# Mutating a nanobody against Fc receptor-like protein 5

Target, Fc receptor-like protein 5 from Percomorphaceae: MDQTSLLWLFVSSLLFCTTNQASLTVSPSRSQMFKGEFVSLSCEEDDSSAGWKLRRNTTRDTRKECEDGWGIPAGSSCNISYMLPWDSGVYWCESREGATSNRINITVTGKIRLWS

Starting nanobody, the binder: QVQLVESGGGLVQPGGSLRLSCAASGSTSIASLRGWYRQAPGKQRELVAHIVHTHRKHYADSVKGRFTISRDNAKNTVYLQMNSLKPEDTAVYYCNEEKPYNPDYPDDDDDKYNSWGQGTQVTVSS

The predicted pose of the binder on its target:
């Protein structure tokens, strides 16, 4: 194998090995939540060794991890058992090396009164 | 239904401490939002502190660093430790429970999801 062929194999291997992706999903699958709802956020990752963390920005939190008190870790998920207006903000996954997932903007509103 | 009973209010000098208790009975939930509100004469009721489970706590800016909310799930009781009390803390203190939203019963009965105690007077006077 000449050096050109070896470089091509090396570049191809880097493309497969350096793919570091995650997808943030939320359950229920919407961005509008009501106060008091149970919400589960999950970071679906292609490489569990990449150190993916669920993070958020809110009016009170900056890049705060799930385990820092805004959620309860459950496997690959982070659960918020009672949504509050202060949970409104932007949520994403972030790897140890700074790769990011899609971002989800969650808005929490009060209870909707249908009739009066 | 949930019944909430506050206790621990009283008269205290500025700089003093009080501990309020709010015992819950009936169909309470450990996942509920529990909290303390206060209302001074001629003022609107304002939030003092919230807690979900034992660890998700939030305080009004006016009491942060002086008041501590805690929850004993085995006793269904929420506490408010009030330190460094000031005359402006004088109010009737109410405890509250808001149950989690149940998607099977949306907006059927707001009163079943939101319960209030009768209140306990706190007076801070020299």
């Amino acid at each position: 194998m000449d050096q050109t062929s070896l470089l091509w194999l090396f570049v191809s291997s880097l493309l497969f090995c350096t793919t570091n992706q995650a997808s943030l999903t939320v359950s229920p699958s919407r961005s509008q939540m009501f106060k008091g709802e149970f919400v589960s956020l999950s970071c679906e990752e292609d490489d569990s060794s990449a150190g993916w963390k669920l993070r958020r920005n809110t009016t009170r939190d900056t890049r705060k991890e799930c385990e820092d008190g805004w959620g309860i870790p459950a496997g690959s998920s982070c659960n918020i058992s009672y949504m509050l207006p202060w949970d409104s903000g932007v949520y994403w996954c972030e790897s140890r090396e700074g790769a990011t997932s899609n971002r989800i903007n969650i808005t929490v509103t009060g209870k909707i009164r249908l009739w009066s | 239904q949930v019944q909430l009973v506050e206790s621990g209010g009283g008269l205290v000098q500025p700089g003093g401490s009080l501990r309020l208790s709010c015992a819950a009975s009936g169909s309470t939930s450990i996942a509920s939002l529990r909290g303390w509100y206060r209302q001074a004469p001629g003022k609107q009721r304002e939030l003092v502190a919230h807690i979900v489970h034992t660890h998700r706590k939030h305080y009004a800016d006016s009491v942060k660093g002086r008041f501590t909310i805690s929850r004993d799930n085995a006793k269904n009781t929420v506490y408010l430790q009030m330190n460094s009390l000031k005359p402006e803390d004088t109010a009737v203190y109410y405890c509250n429970e808001e149950k989690p939203y149940n998607p099977d019963y949306p907006d059927d009965d707001d009163d079943k999801y939101n319960s209030w105690g009768q209140g306990t007077q706190v007076t801070v006077s020299s």

Numbering is sequential along each chain. The site centered on target Y82 and L84, flanked by W86 and D87 on one side and F34, K35 and G36 on the other. All structures and binding outcomes here were computed, not measured. Each trial mutated the incumbent, the best design so far.

## The CDR loops around target Y82

Following H53L/R56W in trial 1, the target was predicted to be bound far more weakly than by the starting design. In CDR2, H53 had hydrogen-bonded to target S81, while R56 had bonded to the target Y82 backbone and formed a salt bridge with target D87. The variant had no reliable pose, plausibly because hydrophobic replacements could not reproduce this polar network.

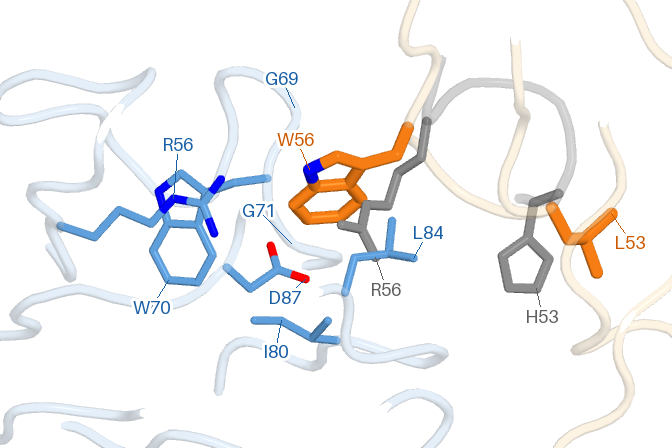
H53L/R56W overlaid on the earlier pose near target W70, L84 and D87, with old side chains gray, new ones orange and target residues blue. Each close-up shows one of several predicted models, with close polar atoms joined by dashes; some don't hold up in repeat predictions, and the text doesn't count them.

When A31T/D107W was introduced in trial 2, predicted binding improved, making this the incumbent. CDR1 position 31 only grazed target Y82 before and after. In CDR3, D107 had lacked a steady partner, whereas W107 brushed target I112, R113 and L114. Binder K99 also gained a backbone hydrogen bond to target Y82. The added contacts may have helped, but neither mutation was isolated.

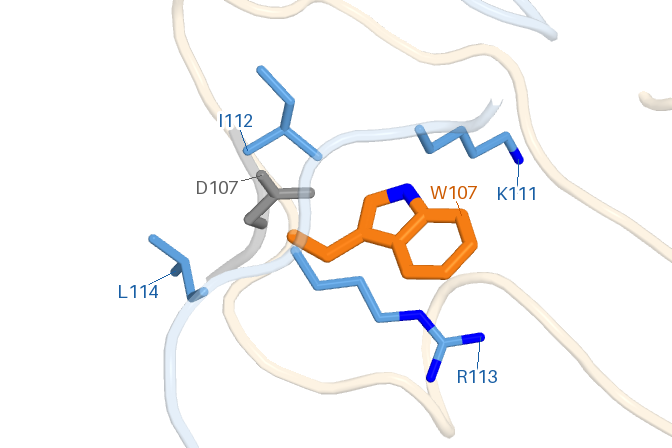
D107W beside target K111, I112, R113 and L114.

Trial 3, V52I/P100I, brought a large drop in predicted affinity. V52 in CDR2 and P100 in CDR3 had both rested against target Y82, and the variant could not be placed with confidence. Proline restricts the backbone, so its removal may have loosened CDR3.

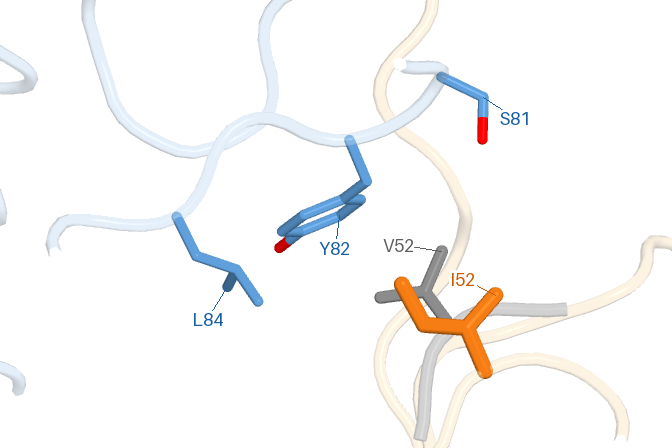
V52I beside target S81, Y82 and L84.

In trial 4, V52I/Y105W was expected to strengthen the complex greatly, and it became the incumbent. With one more carbon, I52 reached target L84 as well as Y82, a good match for this hydrophobic patch. CDR3 position 105 had no steady contact before or after.

The pose shifted. Binder W107 settled against target F34 and binder Y101 reached target E37, while binder L33, Y101 and P103 lost target L84, K111 and F34, respectively. Binder R56 also approached the like-charged target R56. Credit belonged to the pair, although the result cast suspicion on P100I in the previous trial.

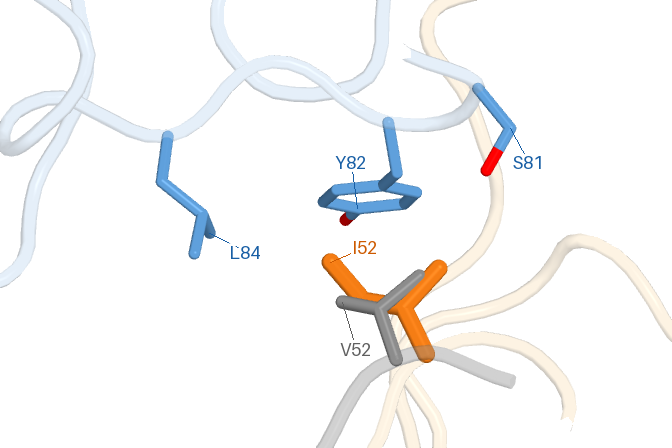
V52I with target S81, Y82 and L84 alongside.

For the binder carrying S32F/R56M in trial 5, modelled association was strongly disfavored. F32 lost the light touch that S32 had made on target Y82. Neutral M56 gave up the salt bridge and hydrogen bond, lying instead against target W70, G71 and I72. The binder moved, and its E98 and K99 lost their backbone bonds to target Y82. Relieving the like-charge contact apparently did not compensate.

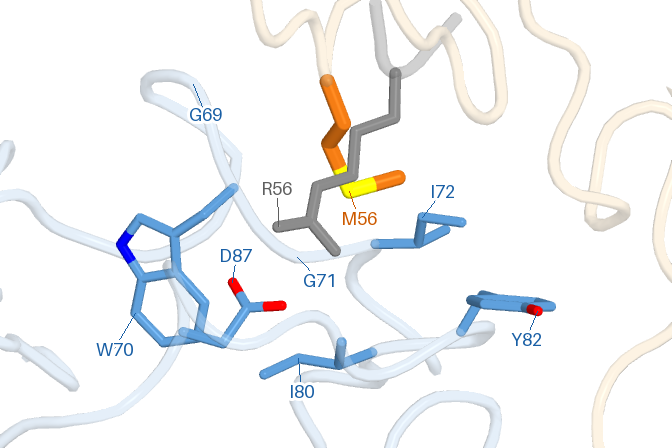
R56M near target W70, G71, I72 and D87.

## The flanks at target W86, F34 and K35

Following H50L/W107F in trial 6, the target was predicted to be bound about as well as by the incumbent, which stayed. In CDR2, L50 packed against target W86, which H50 had only skimmed. The smaller F107 kept target F34 and T109 but lost G110, and binder R56 gained contact with target L84. Either both mutations were tolerated or their effects cancelled.

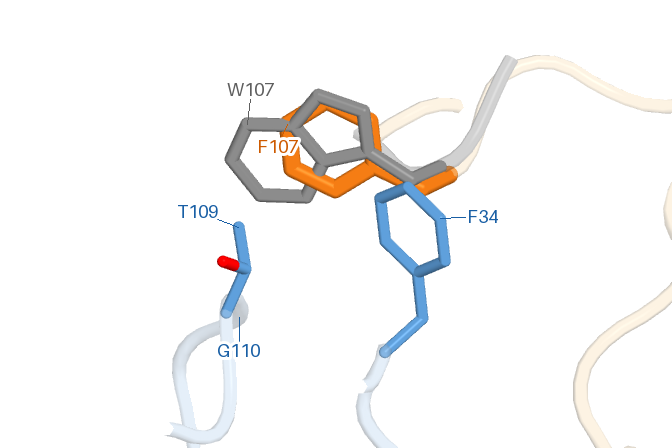
W107F beside target F34, T109 and G110.

When E98Y/Y101L was introduced into CDR3 in trial 7, predicted binding weakened sharply. E98 had formed a salt bridge with target K35, and Y101 had covered target F34, G36 and E37. No dependable pose emerged, and losing either the charge or the ring could have been responsible.

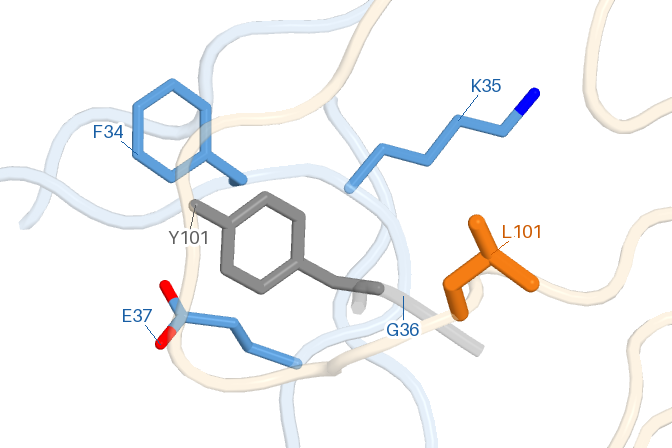
Y101L overlaid on the earlier pose beside target F34, K35, G36 and E37.

Trial 8, P100Q/D110W, lowered computed affinity steeply. P100 had only brushed target G36 and Y82, whereas Q100 packed against Y82 and hydrogen-bonded to the target S81 backbone. In CDR3, W110 traded the aspartate's salt bridge with target K111 for packing against K111 and R113. The new contacts may not have repaid the lost charge pair or loop rigidity.

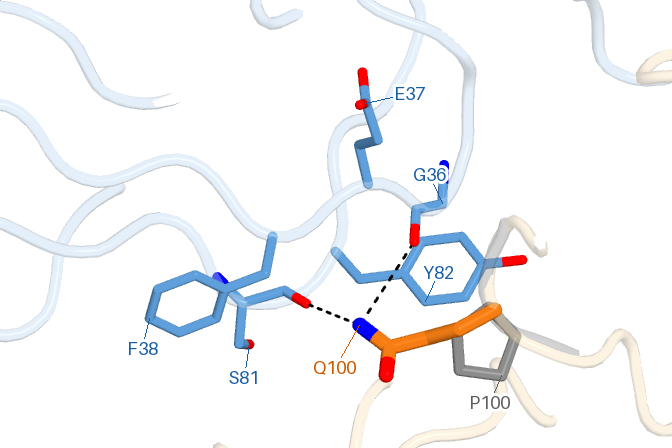
P100Q near target G36, S81 and Y82.

In trial 9, I52D/E98L was expected to weaken the complex greatly. No convincing pose was found. Aspartate was probably ill suited to the hydrophobic surface of target Y82 and L84 that I52 had covered, and L98 could not replace the salt bridge to target K35.

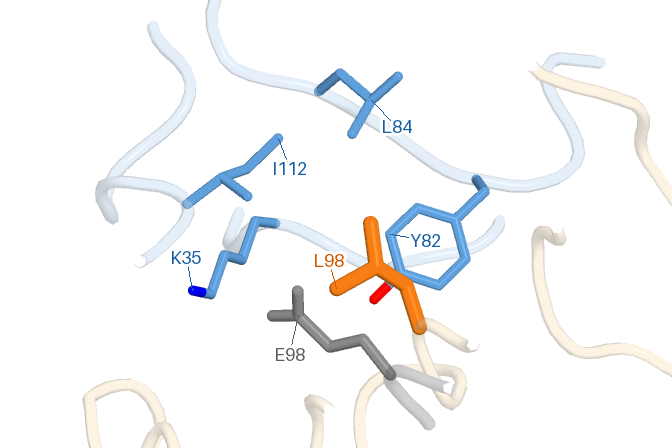
E98L near target K35, Y82 and L84.

For the binder carrying L33D/H50K in trial 10, predicted association was heavily disfavored. L33 in CDR1 had leaned on target Y82, and H50 had lain at the edge of target W86. The variant's placement was uncertain, perhaps because burying charges beside these rings would cost them their contact with water.

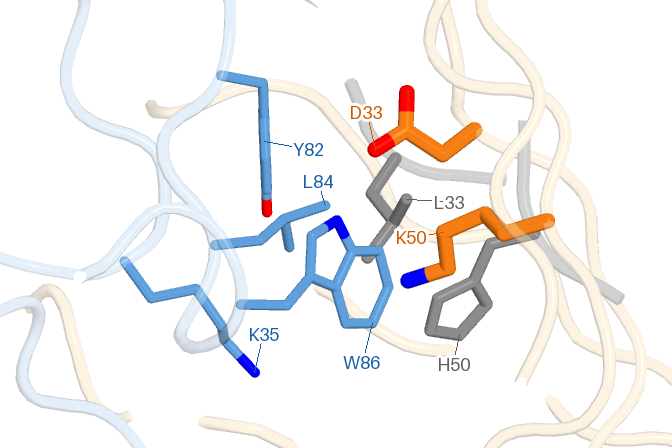
L33D/H50K near target Y82, L84 and W86.

## The charged target residues D87, K35 and R60

Following R56I/D110W in trial 11, the target was predicted to be bound much less well. The salt bridges to target D87 and K111 were both removed. I56 lay against target W70 and I72, and W110 against target I112. As in trial 5, the pose shifted and binder E98 and K99 lost their bonds to target Y82, suggesting that binder R56 helped hold the orientation.

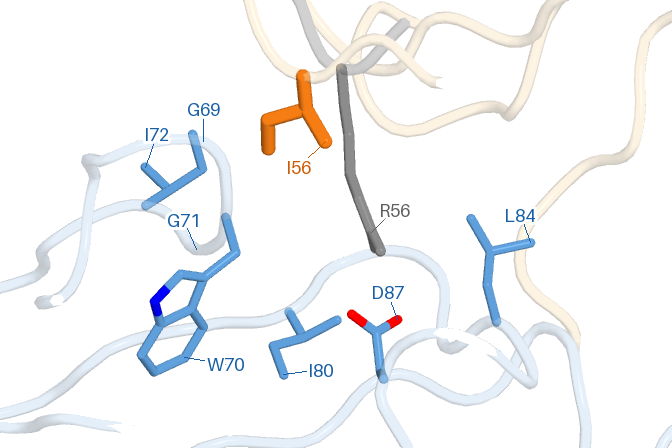
R56I near target W70, I72 and D87.

When S32T/E98R was introduced in trial 12, modelled binding deteriorated greatly. S32 had made only marginal contact with target Y82, and threonine was a modest change. The absence of a credible pose more likely reflected R98, which put a positive charge where E98 had paired with target K35.

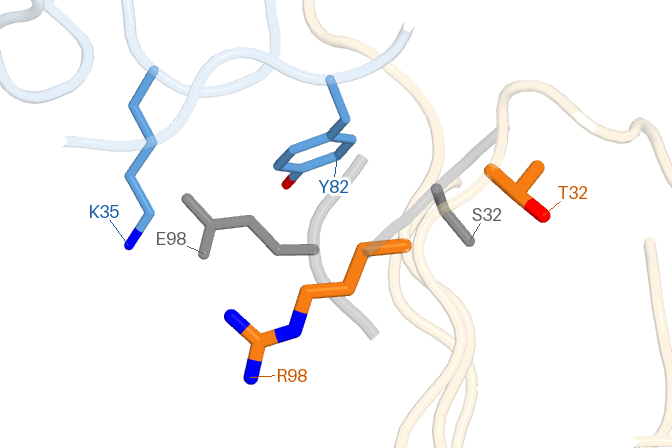
S32T/E98R near target K35 and Y82.

Trial 13, H58L/E98K, gave a large fall in predicted affinity. In CDR2, H58 had hydrogen-bonded to target R60 and packed against target W86. Leucine could not supply that bond, and K98 would be expected to repel target K35. With no trustworthy pose, the two effects could not be separated.

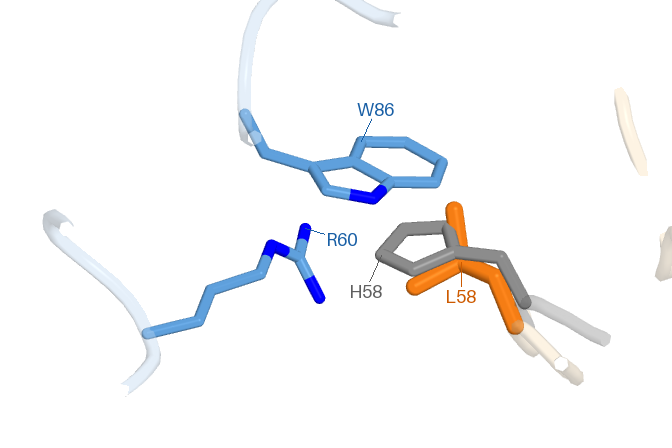
H58L beside target R60 and W86.

## Packing at target Y82, L84 and F34

In trial 14, the double reversion I52V/W107D was expected to weaken the complex. V52 kept target Y82 but lost L84, which binder L33 picked up. D107 merely grazed target K111, abandoning target F34, T109 and G110. This supported larger hydrophobic side chains at one or both positions.

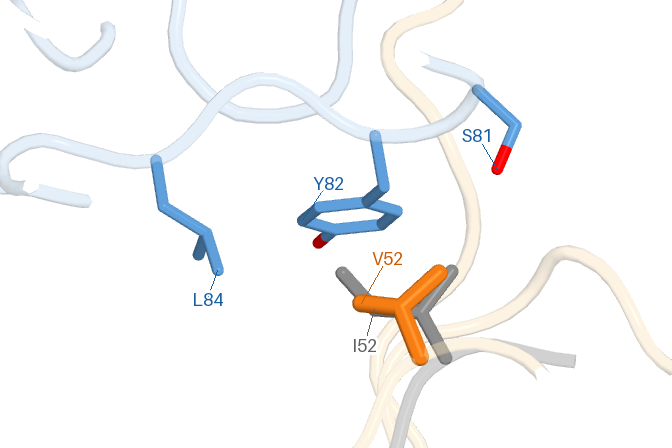
I52V beside target S81, Y82 and L84.

For the binder carrying S32W/D108W in trial 15, computed association was disfavored. W32 touched target Y82 only lightly, as serine had. In CDR3, W108 lost the aspartate's faint contact with target K111 and found no steady partner. Binder L33 gained target L84, so the contacts did not readily explain the decline.

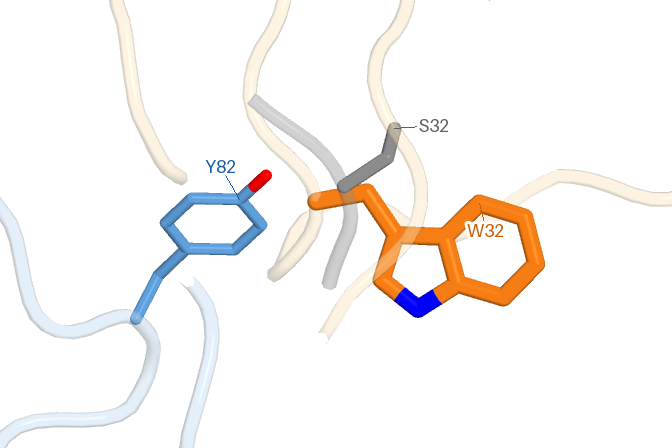
S32W beside target Y82.

Following I52P/Y101L in trial 16, the target was predicted to be bound far more weakly. P52 kept target L84 but lost Y82. L101 preserved its packing and backbone hydrogen bond with target G36 but no longer reached target F34 or E37. In the shifted pose, binder R56 lost its bonds to target Y82 and D87, and binder E98 lost its bond to Y82. Reduced packing may therefore have unsettled the polar network.

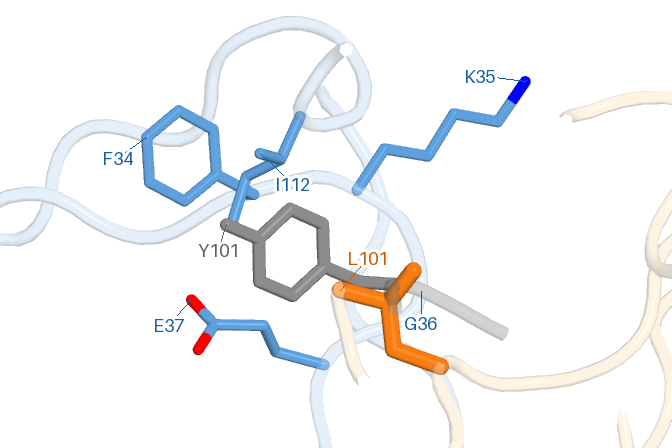
Y101L near target F34, G36 and E37.

## What the target favors

The best design came from trial 4 and carried A31T/V52I/Y105W/D107W. It was predicted to bind far better than the start, with moderate confidence in its modelled interface.

Final nanobody: QVQLVESGGGLVQPGGSLRLSCAASGSTSITSLRGWYRQAPGKQRELVAHIIHTHRKHYADSVKGRFTISRDNAKNTVYLQMNSLKPEDTAVYYCNEEKPYNPDWPWDDDDKYNSWGQGTQVTVSS

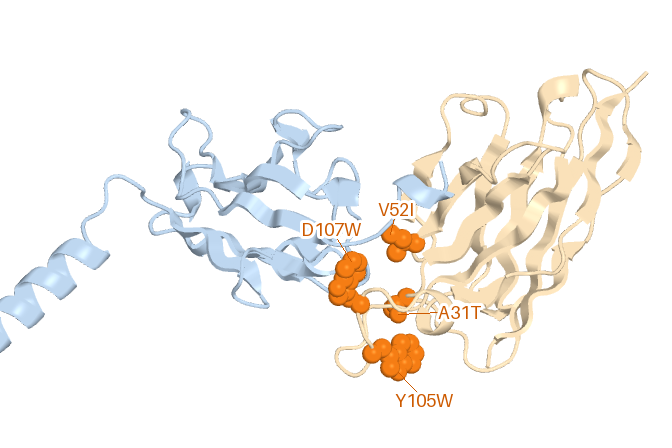
The final complex, with the target pale blue, the binder pale orange and side chains that differ from the start as orange spheres.

The predictions favored hydrophobic cover for target Y82 and L84, supplied by binder L33 and I52, with backbone bonds from binder E98 and K99 to Y82. Beside target F34, they favored aromatics: Y101, and tryptophan or possibly phenylalanine at binder position 107. They also favored complementary polar partners: binder R56 for target D87, E98 for target K35, D110 for target K111 and H58 for target R60.

The changes to avoid were hydrophobic replacements for these polar residues, a positive charge at binder position 98, charges at 33, 50 or 52, loss of P100, and bulk that found no partner at 32 or 108. Because mutations came in pairs, each position's role remains an inference.